Our target is the bacterial ATP-dependent Clp protease adaptor ClpS.

Here is its sequence: MARGRMDGMTERPEGQTGPRKSGPRVDRPWKVILYNDDVHKFEDVVRQVRKATGFSLLRAMEITYVAHNVGEAVVYEGAFIDCVQVADELRKAGLSARIFG

And here is the minibinder we start from: SIDELLRELKRLYEKVIRLLEELRRAYAGTPELAAVEAFIRFIKAAYRQLVAEANRAKKGSKGARKAIRKQIRGVIRFYRVVIRALRRELAALQ

Here is the predicted structure of the unmutated complex.
Amino acid sequence: MARGRMDGMTERPEGQTGPRKSGPRVDRPWKVILYNDDVHKFEDVVRQVRKATGFSLLRAMEITYVAHNVGEAVVYEGAFIDCVQVADELRKAGLSARIFG
Amino acid sequence: SIDELLRELKRLYEKVIRLLEELRRAYAGTPELAAVEAFIRFIKAAYRQLVAEANRAKKGSKGARKAIRKQIRGVIRFYRVVIRALRRELAALQ
């Protein structure tokens, strides 16, 4: 039984700190996932995504659309520390976000 | 009805596209152009997918029709937000 994606796929250890590790699944960057929310208006979610990520208006709108229509969207992908910061900003705004690695 | 919602969706979609084309022209020769073109491609693909899903759902169960109406209404609300935001961006460039 898989515990996340180990090595069905090798891929880049793309860490922003320290040397890369080789392993079944550790070569992908960390991700922040935003979940659909019936409480916040679209404009508010877009604004909070922009604040947390620094992304353009249009990119944030795309992410918000996907979260709403699919149920979840990848908001950010990168080093763990940056994902913590993004997720914390989204959570401070009352949005539902998780970090996956 | 699904057809009534699709007509409203189309009207708003076309307005979104026209505003994005204005923004694309305003950003010609700038780094922001690529983001506008990417968003245009995204909106067109998302619209085509939703219309296709809606046409299939018309022939489906009562549950499928109810679900697609809810989805279309949500996208209509999203398009209205996009239109407002794009109008503000265009006004700020003038």

Every structure and effect you will meet comes from computation, and none from experiment.

We begin with R77F, in the binder's third helix. With this swap, the binder is predicted to bind the target less avidly. Arginine only grazes the target's F42, and phenylalanine does no more. Elsewhere, the binder's own F42 loses the target's V66, and its E89 loses the target's L57. The ring seems to buy nothing locally while unsettling other contacts.

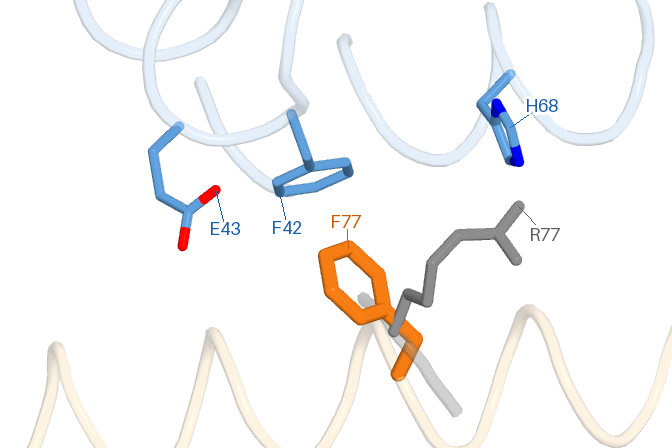
R77F near target F42, E43 and H68, with the old side chain gray, the new one orange and the target's residues blue. The close-ups each come from a single predicted structure, whose polar contacts are dashed; the text goes by what most predictions agree on, which may be fewer bonds.

Now F39Y, in the second helix. Predicted binding after this swap is much weaker. The binder's F39 lies against target L58, M61 and E62, whereas the tyrosine cannot be placed with confidence. That leaves us no reliable contacts to explain the drop.

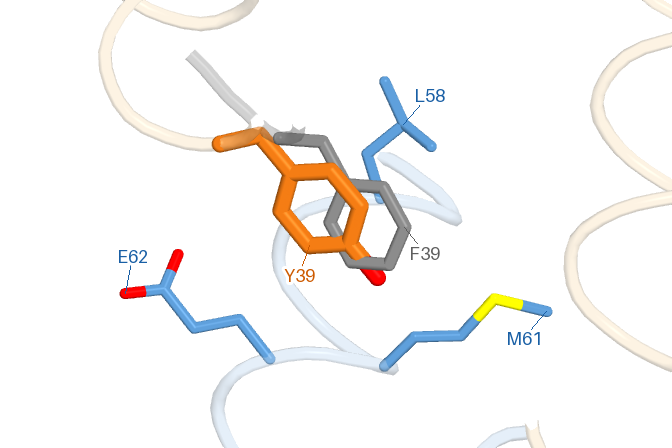
F39Y with target L58, M61 and E62.

Over on the third helix, we try V81Q. Its predicted affinity is severely compromised. Valine rests against target E43, and glutamine touches target F42 instead. Perhaps a flexible, polar amide is a poor partner for that aromatic ring.

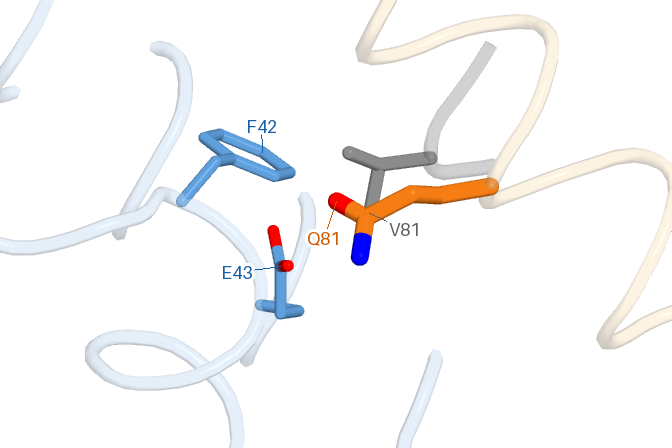
V81Q with target F42 and E43.

Next comes A35D, in the second helix. What this swap does, basically, is boost predicted binding. Alanine hardly reaches target L58, but aspartate makes a hydrogen bond to S56, in a target loop. The binder's L20 also comes to rest on L58. A short carboxylate is a natural partner for serine, which plausibly explains the gain. This variant becomes our incumbent, the best design so far.

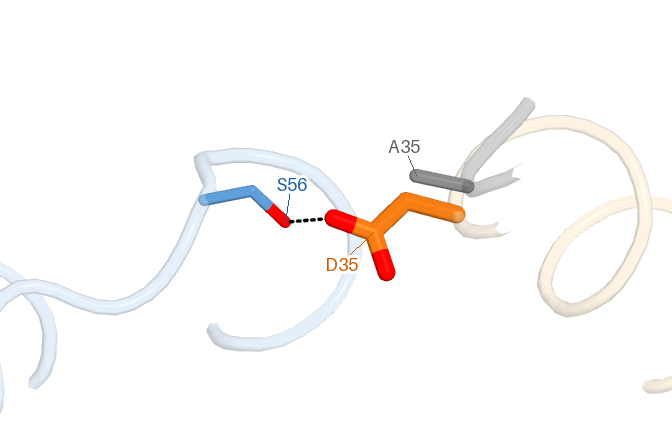
A35D with target S56.

At the same position, take D35V. Carrying it, the variant is expected to be a weaker binder than the incumbent. Valine leans on target L58 but cannot keep the hydrogen bond to S56, and the binder's L20 slips off L58. Here a polar partner appears to be worth more than a hydrophobic one. We keep D35.

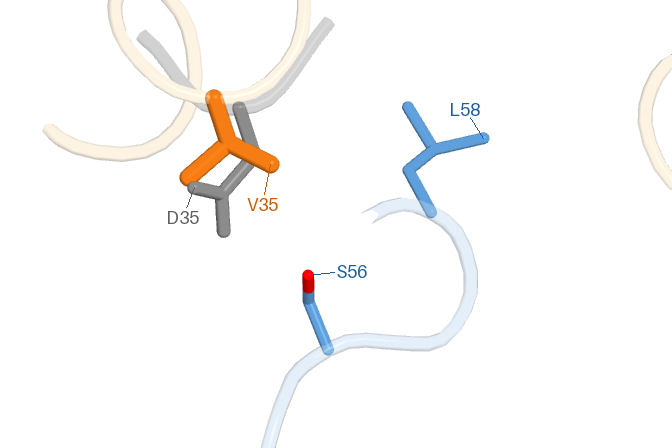
D35V with target S56 and L58.

With F39Q, the binder is predicted to bind far less avidly. We give up the ring that covers target L58, M61 and E62, and the model finds no dependable position for glutamine. A polar amide would be expected to cover leucine and methionine poorly, though that is an inference from chemistry alone.

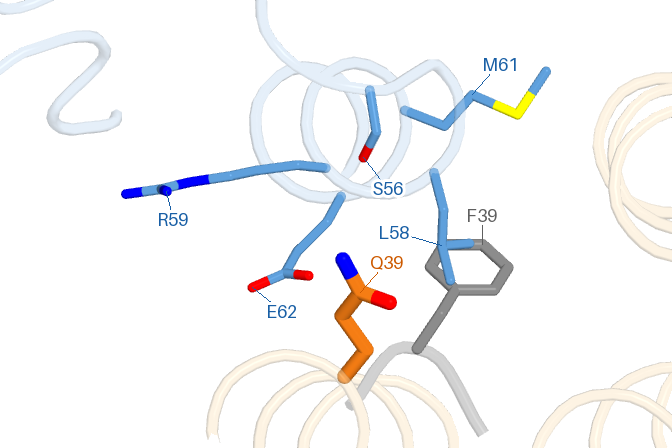
F39Q with target S56, L58, R59, M61 and E62.

One helical turn along, we make F42L in the binder. Predicted binding after this swap is far weaker. Phenylalanine spans target E62, Y65 and V66, and leucine falls short of V66. The binder's V75 also loses Y65, its F78 loses M61 and its L20 loses L58. New contacts, from binder D35 to target R59 and from binder L86 to target L58, do not make up for it. Being hydrophobic is apparently not enough here.

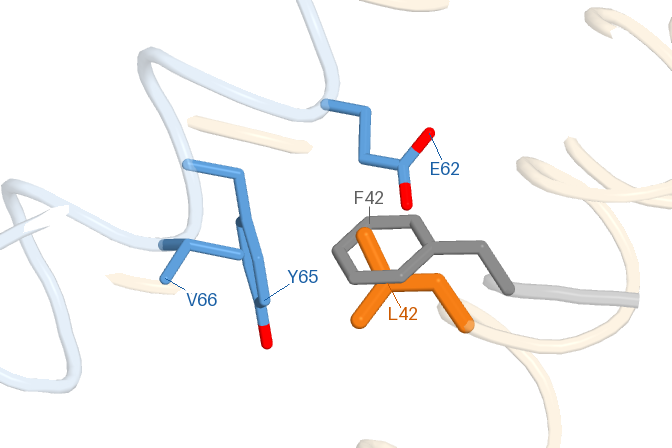
Binder F42L with target E62, Y65 and V66.

Let's move to the first helix, with L20W. Predicted affinity is badly compromised. Leucine sits against target L58, while tryptophan yields no trustworthy arrangement. The big indole may simply not fit, but we have no contacts to confirm that.

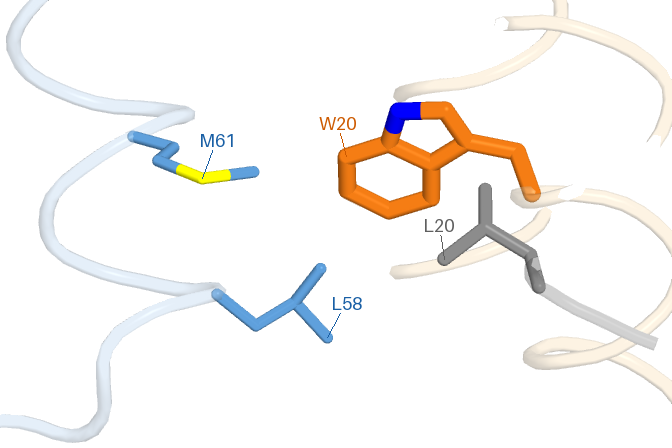
L20W with target L58 and M61.

Now we return to F39Y, this time with D35 present. What it does, basically, is leave predicted binding about as it was. Tyrosine covers target L58, M61 and E62, just as phenylalanine does. The binder's V81 picks up target F42, and its L20 lets go of L58. So the same swap can fare very differently in two backgrounds, and these contacts do not tell us why. The incumbent keeps F39.

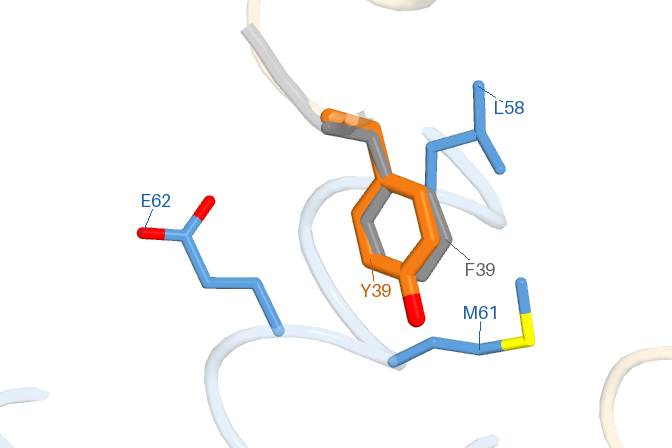
F39Y in the D35 background, with target L58, M61 and E62.

Carrying L86F, in the third helix, the variant is modelled as a weaker binder than the incumbent. Leucine only brushes target L58. Phenylalanine settles onto both L58 and M61, while the binder's L20 loses L58. The ring may crowd a patch that is already occupied. Notice that added contact need not mean a better prediction.

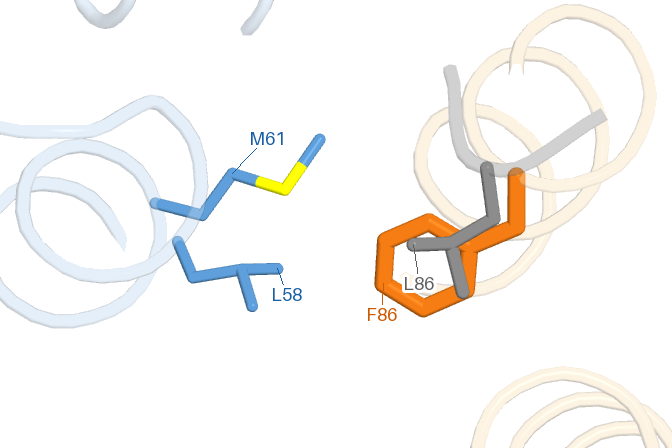
L86F with target L58 and M61.

With V81Y, the binder is predicted to bind the target more avidly. Valine meets only target E43, whereas tyrosine spreads across F42, E43, V46 and M61. The salt bridge to E43 passes from the binder's R84 to its R88, and its L20 leaves L58. The broad ring seems to cover a largely hydrophobic surface that neither valine nor glutamine could span. Our incumbent is now A35D/V81Y.

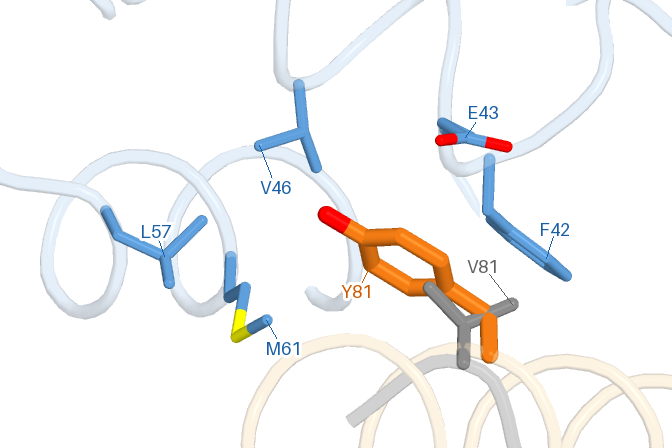
V81Y with target F42, E43, V46, L57 and M61.

On the same helix, we try F78M. Predicted binding after this swap is weaker. Phenylalanine nestles among target F42, M61 and Y65. Methionine holds on to F42 and Y65, but trades M61 for H68, and the E43 salt bridge reverts from binder R88 to R84. A flexible chain probably fills this aromatic-lined site less well than a flat ring.

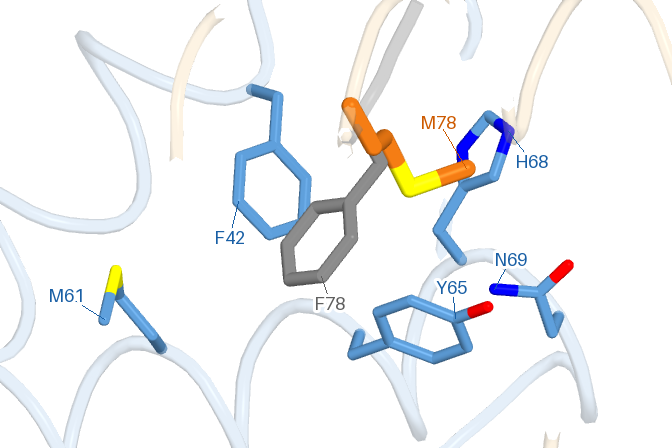
F78M with target F42, M61, Y65, H68 and N69.

Back on the binder's second helix, we make F42T. Predicted affinity is compromised. Threonine still touches target E62 and Y65, and adds a hydrogen bond to E62. But it misses V66, and the binder's F78 comes off target M61. As with leucine, the smaller side chain seems to leave too much uncovered.

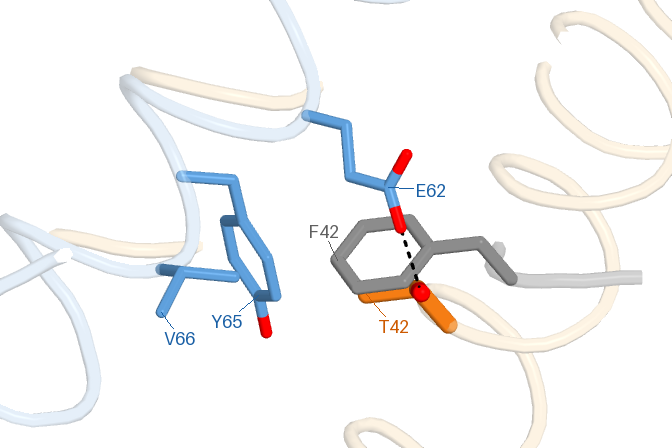
Binder F42T with target E62, Y65 and V66.

What about the binder's F42N? What it does, basically, is reduce predicted binding. Asparagine also forms a hydrogen bond to target E62, but gives up the ring's packing against E62, Y65 and V66 altogether. That bond does not appear to repay the lost surface.

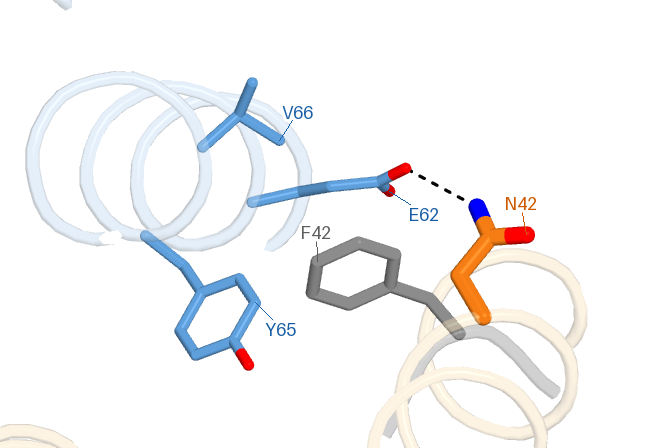
Binder F42N with target E62, Y65 and V66.

Carrying Q71R, in the third helix, the variant is expected to bind about as well as the incumbent. Glutamine just skims target N69, and so does arginine. With so little contact either way, the added charge seems to have nothing to work on. We keep Q71.

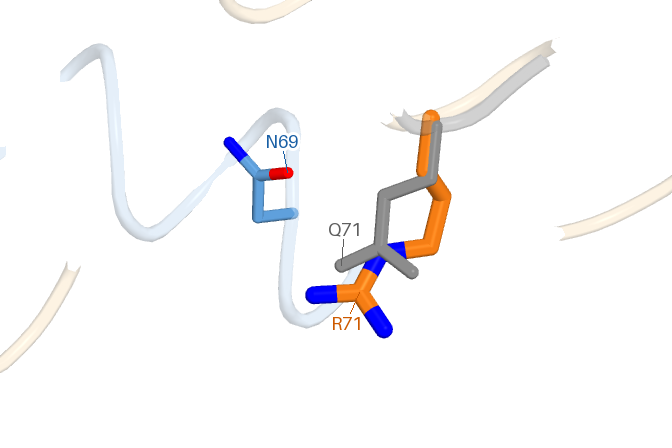
Q71R with target N69.

With F78V, the binder is predicted to bind less avidly. Valine keeps target F42 and Y65 but does not reach M61, and the E43 salt bridge again shifts from binder R88 to R84. Methionine brought the same losses, which suggests that the ring matters for tying M61 in with the target's aromatic residues.

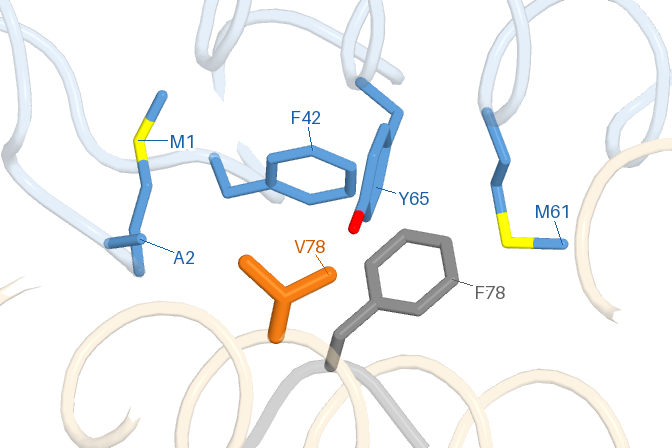
F78V with target M1, A2, F42, M61 and Y65.

So the best design overall is A35D/V81Y. It is predicted to bind much more strongly than the starting design, and its interface is modelled with confidence.

Here is its sequence: SIDELLRELKRLYEKVIRLLEELRRAYAGTPELADVEAFIRFIKAAYRQLVAEANRAKKGSKGARKAIRKQIRGVIRFYRYVIRALRRELAALQ

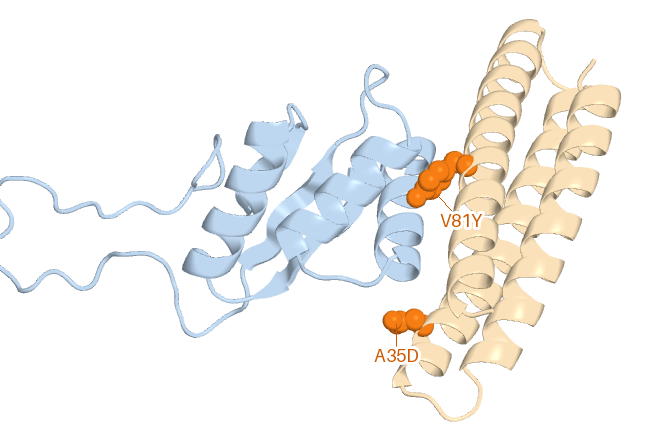
The whole final complex, with the target pale blue, the binder pale orange and the side chains changed by A35D/V81Y as orange spheres.

What, then, does ClpS want from a binder? The predictions favor aromatic rings from the second and third helices, laid over the target's helical surface. Binder F39 covers L58, M61 and E62, and binder F42 covers E62, Y65 and V66. Binder F78 joins the target's F42, M61 and Y65, while binder Y81 spans the target's F42, E43, V46 and M61.

Around these rings, the binder's V36 meets target L58, its A46 and V75 meet Y65, its V82 meets M61 and its E89 meets L57. For polar contacts, the predictions favor aspartate at binder position 35, hydrogen-bonded to target S56, and the best design also pairs an arginine with target E43.

The predictions disfavor smaller or more flexible side chains at binder positions 42 and 78, even when, as at 42, they offer a hydrogen bond. They also disfavor glutamine at 39 or 81 and valine at 35, while tyrosine at 39 is neutral at best. And rings are not welcome everywhere: at binder positions 20, 77 and 86, the ones tried are all predicted to weaken binding.